# A nanobody against a TusE/DsrC/DsvC family sulfur relay protein

The surface this binder covers consists of a loop near the target's N-terminus and the helical stretch that follows, with hydrophobic side chains lying among acidic ones. The target is a TusE/DsrC/DsvC family sulfur relay protein from Alphaproteobacteria, possibly one domain of it. Nothing here is measured: every structure and outcome is a prediction.

Target sequence: MTAVALKREEPTLLDDDGLITDFSFWTEELARELAREEGIGDLGETHWAVIRALRNEYERMAAISSMRNVCHQAGIDRRAINDLFGYCLVAWRVAGLPNPGEEAKSYLSGM

Starting nanobody: DVQLVESGGGLVQPGGSLRLSCAASESIFSNHIMAWYRQGPGEQRELVAVIYRTGSTTYADSVKGRFTISRDNAKNMVYLLMSNLRPEDTAVYYCNRGTSYPWGQGTQVTVSS

Predicted complex (target, then binder):
């Protein structure tokens, strides 16, 4: 019983902060929708490369660790983040990474 | 607040079909991602189908090819056409926006031989 009940109670696609509630709910269509909301426009090959890198890095971490440096940990240049997304939290959201908590969000919005 | 009302559930045999409906009292659907979710016995609520503002759709792997989500923005309606139903599709089905919104009561679908 315990192993089956891992999902959050009554999850919607996005939480009240606009972040995905389950990593597996993400689709490229959702990414396009969120990018549009953030004012990024159409997602190009460079955006998709960043998105894939962030999703791969999230999966690699596997455990509860500090995710406030995920863009750096994924090897993504700060200038690229700024040019493509504005800052790391926007890239986090579009890449469909779940809500990392208030402290991590503060760090991600500062980058 | 706009209230979401699900309907169209029922008892069907395996292989049967049902069309679920989701109504809203106001025009909240045209500017939002809409989705169907379901909660089976002893399970967490899970995402089943999504329809985006562009009209694109995505589906959980377990229902691909069998379920179709659609919407009629003029009527403030969202639908889930379910075909070739299986016992594992038994659940309470809920519609909602992609972003959190007060849940309706849901509609029960029971697939039993």
């Amino acid at each position: 019983m315990t192993a089956v009940a891992l999902k959050r109670e009554e999850p919607t696609l996005l939480d009240d902060d606009g972040l995905i509630t389950d990593f597996s709910f993400w689709t490229e269509e959702l990414a396009r929708e969120l990018a549009r909301e953030e004012g990024i426009g159409d997602l190009g090959e460079t955006h998709w490369a960043v998105i894939r890198a962030l999703r791969n890095e999230y999966e690699r971490m596997a455990a509860i660790s500090s995710m406030r440096n995920v863009c750096h940990q994924a090897g993504i240049d700060r200038r690229a983040i700024n040019d493509l997304f504005g800052y790391c939290l926007v890239a986090w959201r579009v890449a469909g990474l779940p809500n990392p908590g208030e402290e991590a969000k503060s760090y991600l919005s500062g980058m | 607040d706009v209230q979401l009302v699900e309907s169209g559930g029922g008892l069907v045999q395996p292989g049967g079909s049902l069309r679920l409906s989701c109504a809203a009292s106001e025009s909240i659907f045209s500017n939002h991602i809409m989705a169907w979710y379901r909660q089976g016995p002893g399970e967490q609520r899970e995402l089943v189908a999504v329809i985006y503002r562009t009209g694109s759709t995505t589906y959980a792997d377990s229902v691909k090819g069998r379920f179709t989500i659609s919407r009629d923005n003029a009527k403030n309606m969202v639908y889930l056409l379910m075909s070739n139903l299986r016992p594992e599709d038994t659940a309470v089905y809920y519609c909602n926006r992609g972003t959190s919104y007060p849940w309706g009561q849901g509609t029960q679908v029971t697939v039993s031989s």

Numbering runs sequentially along each chain and follows no antibody scheme. Each mutant is built from and compared with the reference, the best design so far. Edits are always in the binder.

## I33R

I33R, in CDR1, is predicted to destabilize the complex severely. Isoleucine packs against the target's L13 and E33, whereas the arginine mutant has no reliable pose. Arginine could in principle pair with E33, but a long, charged chain probably suits the neighboring leucine poorly.

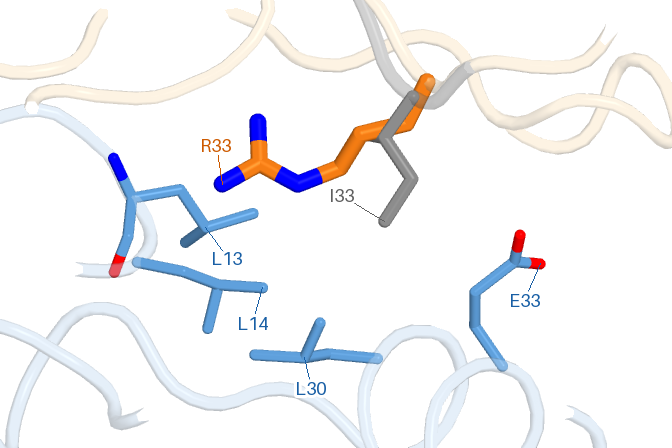
I33R laid onto the earlier pose near target L13, L14, L30 and E33, with the old side chain gray, the new one orange and target residues blue. Dashes in these pictures mark polar contacts in a single prediction; only those that persist from model to model count as bonds in the text.

## S100K

With S100K in CDR3, the binder is expected to bind much more loosely. Serine only grazes the target's T12, L14 and D16, and with lysine the binder cannot be placed with confidence. A nearby aspartate is apparently not enough to make a positive charge useful.

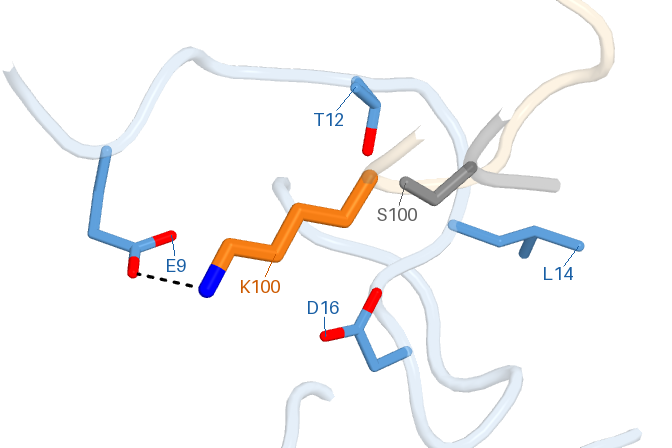
S100K with target E9, T12, L14 and D16.

## S100Y

According to the model, S100Y likely enhances binding. Where serine hardly makes contact, tyrosine packs on the target's R8 and T12, and its backbone hydrogen-bonds to T12. Elsewhere, binder Y52, N96 and T99 gain packing on target E33, T12 and L14 respectively, while I33 loses L13. The broad ring plausibly offers the loop a surface to rest against. This mutant becomes the reference.

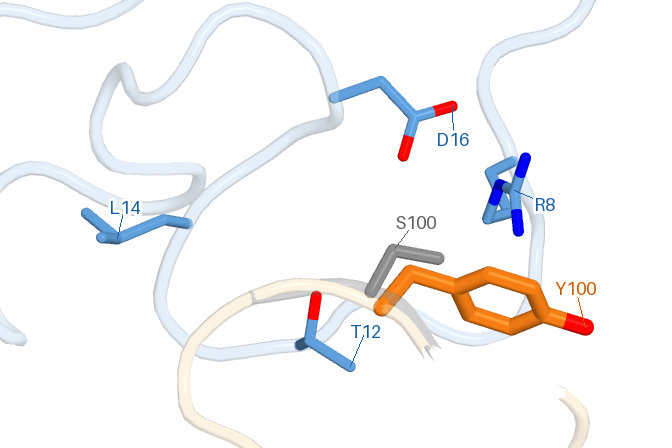
S100Y with target R8, T12, L14 and D16.

## S56Y and G98P

Together, S56Y in CDR2 and G98P in CDR3 greatly destabilize the modelled complex, leaving no trustworthy pose. In the reference, S56 packs on target E29, and G98 hydrogen-bonds backbone to backbone with L13 and L14. Proline lacks an amide hydrogen and could break that pairing, but this mutant cannot separate the two edits.

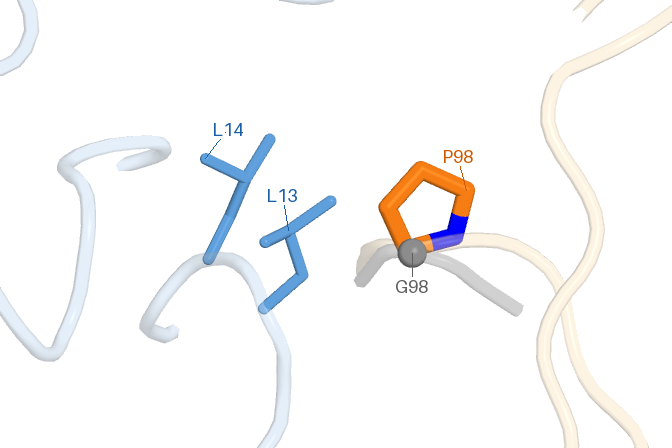
G98P with target L13 and L14.

## R53G

Once R53G is made in CDR2, the binder is predicted to bind more loosely. Arginine packs on target E33 and forms a salt bridge with it, though it also lies near the like-charged R36. Glycine offers only a backbone hydrogen bond to E33, and binder T99 loses its packing on L14. Losing side-chain contact with E33 seems to outweigh any relief from repulsion.

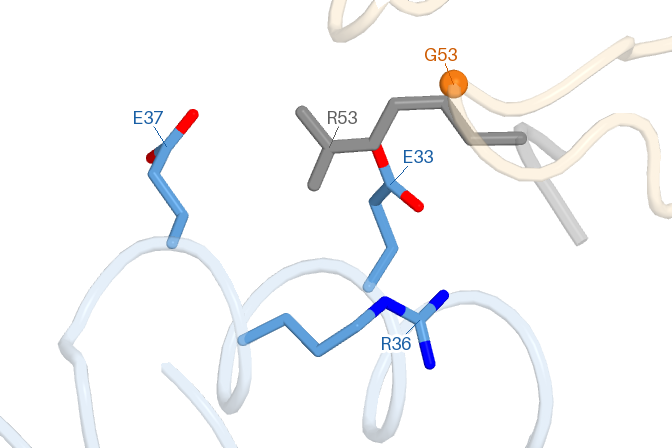
R53G with target E33, R36 and E37.

## S56F

By the model's account, S56F likely diminishes binding sharply. Serine fits against target E29, but phenylalanine yields no dependable pose. An aromatic ring may be too bulky beside this helix, which would also fit the earlier mutant containing S56Y.

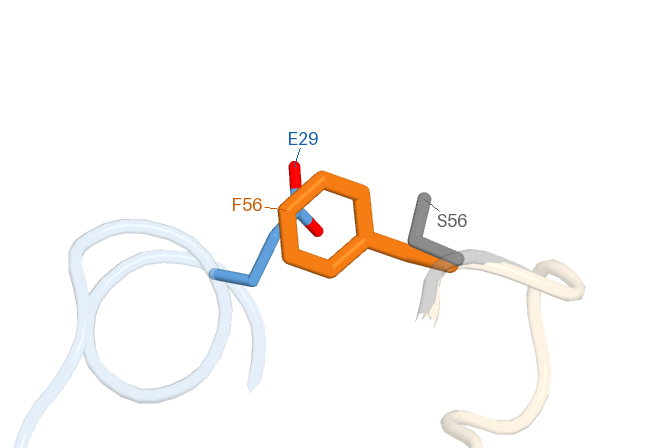
S56F laid onto the earlier pose beside target E29.

## G98S

G98S is computed to destabilize the complex. Glycine's backbone pairs with target L13 and L14, while the serine mutant's placement is uncertain. Serine keeps its amide hydrogen, so the cost may come from crowding or reduced backbone freedom.

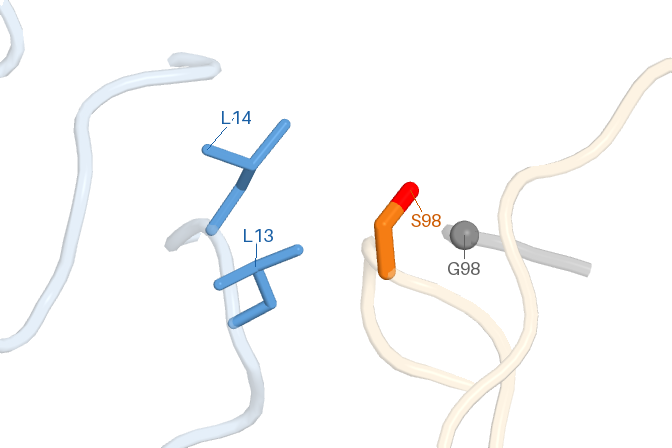
G98S with target L13 and L14.

## V50L

Carrying V50L in CDR2, the binder is expected to hold the target far more loosely. Valine just brushes target L13, and the leucine mutant settles into no convincing pose. The contacts do not explain why so modest a change costs so much.

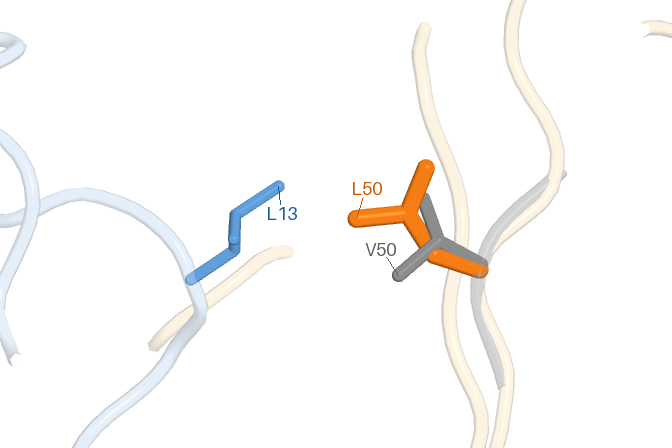
V50L laid onto the earlier pose beside target L13.

## Y52L

The model suggests that Y52L, in CDR2, enhances binding. Tyrosine hydrogen-bonds to target T27 and packs on E29, L30 and E33; leucine retains the packing on E29 and L30. Binder L47 and V50 now pack on L13, and V50 also on F25, although Y100 loses its packing on T12. The smaller hydrophobic side chain may let its neighbors sit closer to the target, repaying the lost hydrogen bond. The reference now carries S100Y and Y52L.

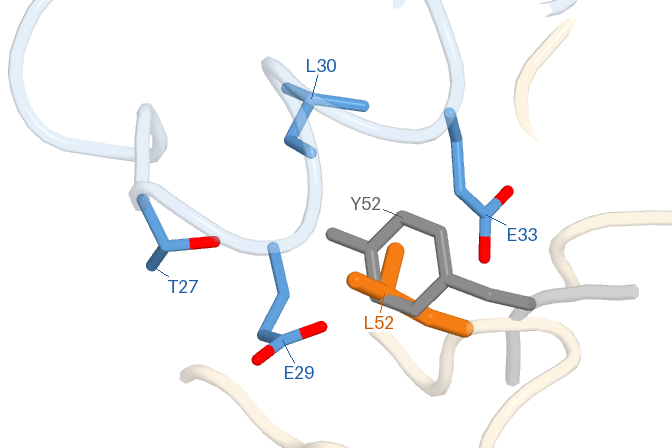
Y52L with target T27, E29, L30 and E33.

## Y100L

Y100L strongly destabilizes the predicted complex. In the current reference, tyrosine only skims target T12, yet replacing it with leucine leaves the pose unresolved. So light a contact does not explain the loss, though hydrophobicity alone seems insufficient here.

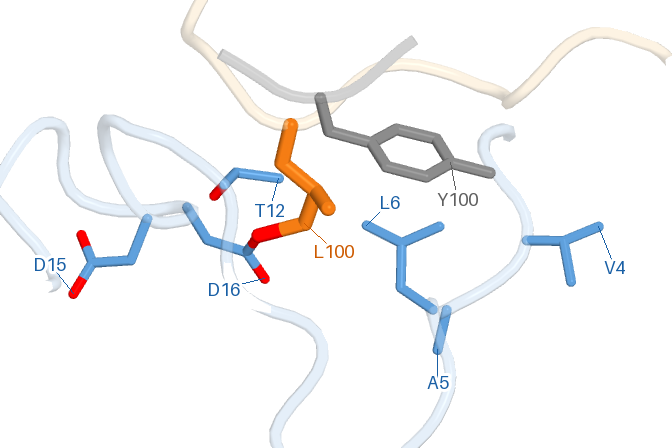
Y100L with target V4, A5, L6, T12, D15 and D16.

## T58V and Y100K

With both T58V in CDR2 and Y100K, the binder is predicted to bind far more loosely. T58 packs on target F25 and T27, and Y100 lightly touches T12; the mutant has no credible pose. Valine removes a hydroxyl while keeping threonine's shape. Lysine at 100 has already fared badly alone, so the effect of T58V remains unknown.

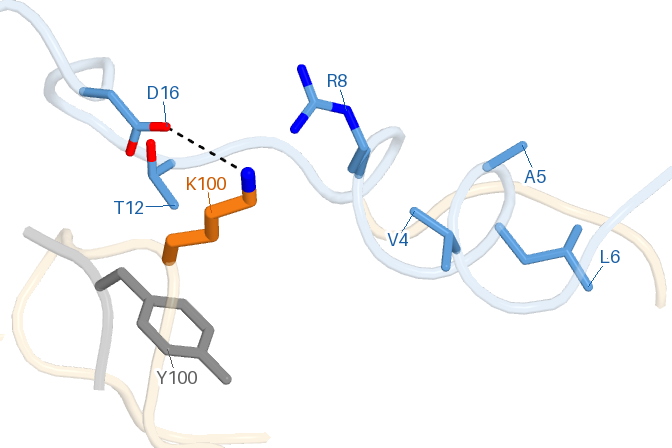
Y100K with target V4, A5, L6, R8, T12 and D16.

## I33Y

Going by the model, I33Y likely diminishes binding greatly. Isoleucine packs on target L13 in this reference, and tyrosine gives no reliable arrangement. Taken with I33R, this suggests a space suited to a compact hydrophobic side chain.

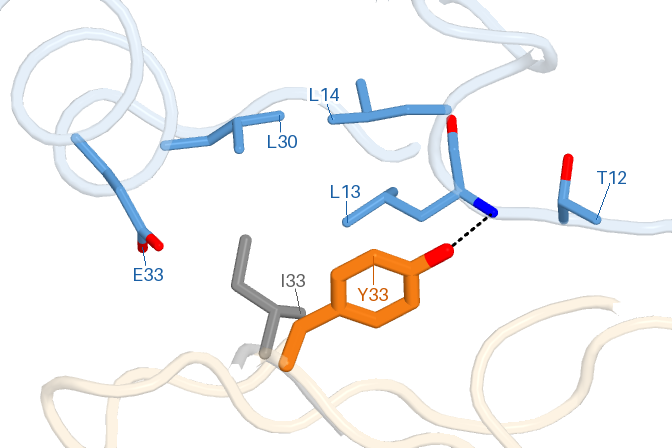
I33Y with target T12, L13, L14, L30 and E33.

## V50Y and R53T

V50Y and R53T together are predicted to stabilize the complex. Like valine, Y50 packs on target L13 and F25, and it adds a hydrogen bond to the F25 backbone. T53 gives up arginine's salt bridges, which in this reference reach E33 and E37, but keeps the packing and backbone hydrogen bond to E33 and adds a side-chain hydrogen bond. Binder T58 loses its packing on F25.

Tyrosine's hydroxyl may supply what leucine at 50 could not, and threonine can engage E33 as glycine could not. Neither edit is tested alone, so the credit belongs to the pair, and both join the reference.

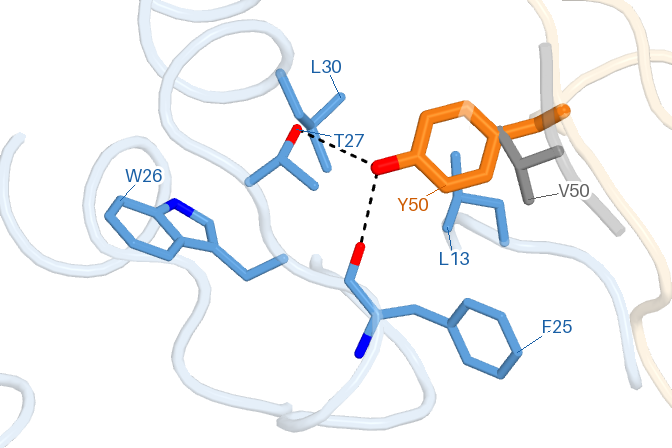
V50Y with target L13, F25, W26, T27 and L30.

## L52D

After L52D, the binder is expected to bind much more loosely. Leucine packs on target E29, L30 and E33, whereas aspartate leaves the docking uncertain. A carboxylate here would probably repel the glutamates and cover L30 poorly.

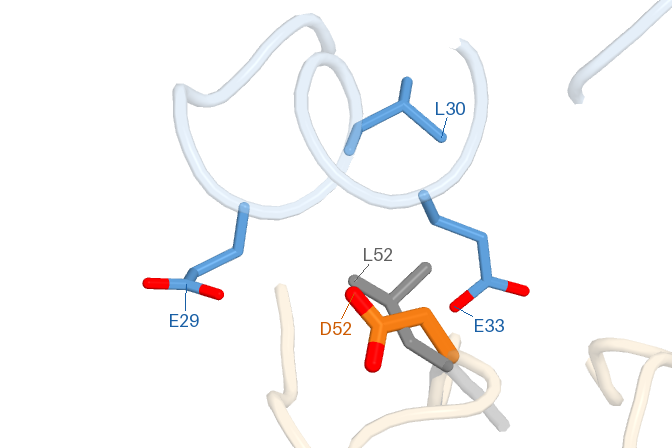
L52D laid onto the earlier pose near target E29, L30 and E33.

## Y59F

The model indicates that Y59F, in CDR2, likely has little or no effect on binding. Either ring only grazes target F25, so the hydroxyl appears to contribute little. The reference keeps Y59.

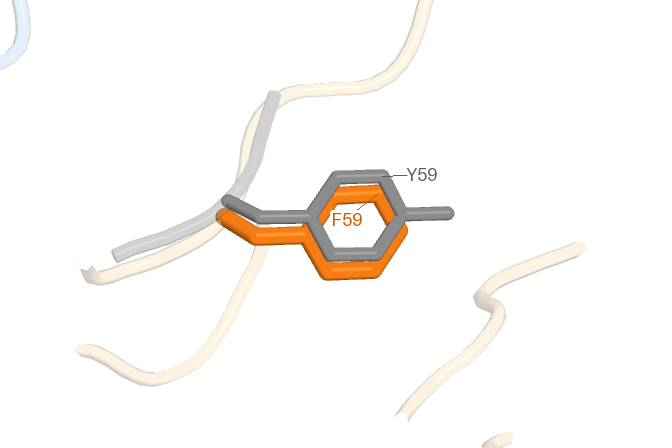
Y59F, with no target residue close enough to be drawn.

## N96T and G98S

N96T and G98S, both in CDR3, markedly destabilize the computed complex. T96 packs on target T12, which asparagine scarcely reaches. S98 keeps the backbone pairing with L13 and L14, packs on L13 and gains a backbone hydrogen bond to T12, while binder W103 picks up E10. These added contacts do not explain the loss. G98S is also unfavorable alone, but the share due to N96T is unknown.

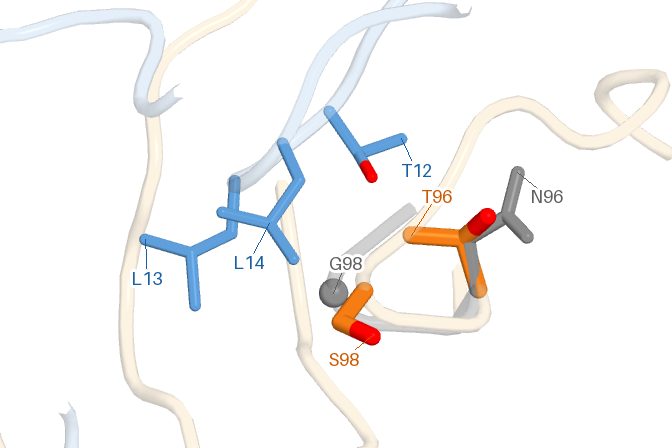
G98S and N96T with target T12, L13 and L14, the old binder laid onto the new pose.

## The resulting design

The best design carries V50Y, Y52L, R53T and S100Y. It is predicted to bind far better than the start, with a confidently modelled interface.

Final sequence: DVQLVESGGGLVQPGGSLRLSCAASESIFSNHIMAWYRQGPGEQRELVAYILTTGSTTYADSVKGRFTISRDNAKNMVYLLMSNLRPEDTAVYYCNRGTYYPWGQGTQVTVSS

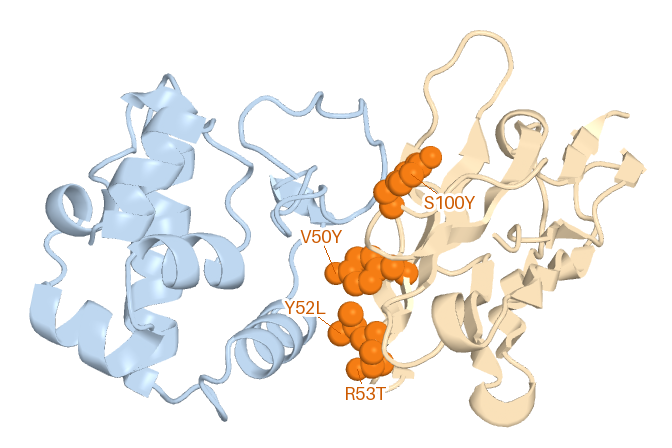
The whole final complex, with the target pale blue, the binder pale orange and side chains that differ from the start as orange spheres.

## What this target wants from a binder

Along the target's loop, the predictions favor glycine at binder position 98, pairing with the backbone of L13 and L14, and tyrosine at 100, resting on R8. The unedited framework residues Y37 and W103 pack on T12, and Y37 also hydrogen-bonds to the L13 backbone.

Over target L13 and F25, they favor hydrophobic cover: a compact I33 on L13, with L47 and Y50 reaching both residues. Along the helix, they favor leucine at 52 against E29, L30 and E33, a small residue at 56, and a side chain at 53 that engages E33. Threonine serves there, at least in company with Y50.

The predictions argue against arginine or tyrosine at 33, leucine at 50, aspartate at 52, glycine at 53, an aromatic ring at 56, replacing G98, and lysine or leucine at 100. Acidic as this surface is, they favor fitted packing and hydrogen bonds over added positive charge.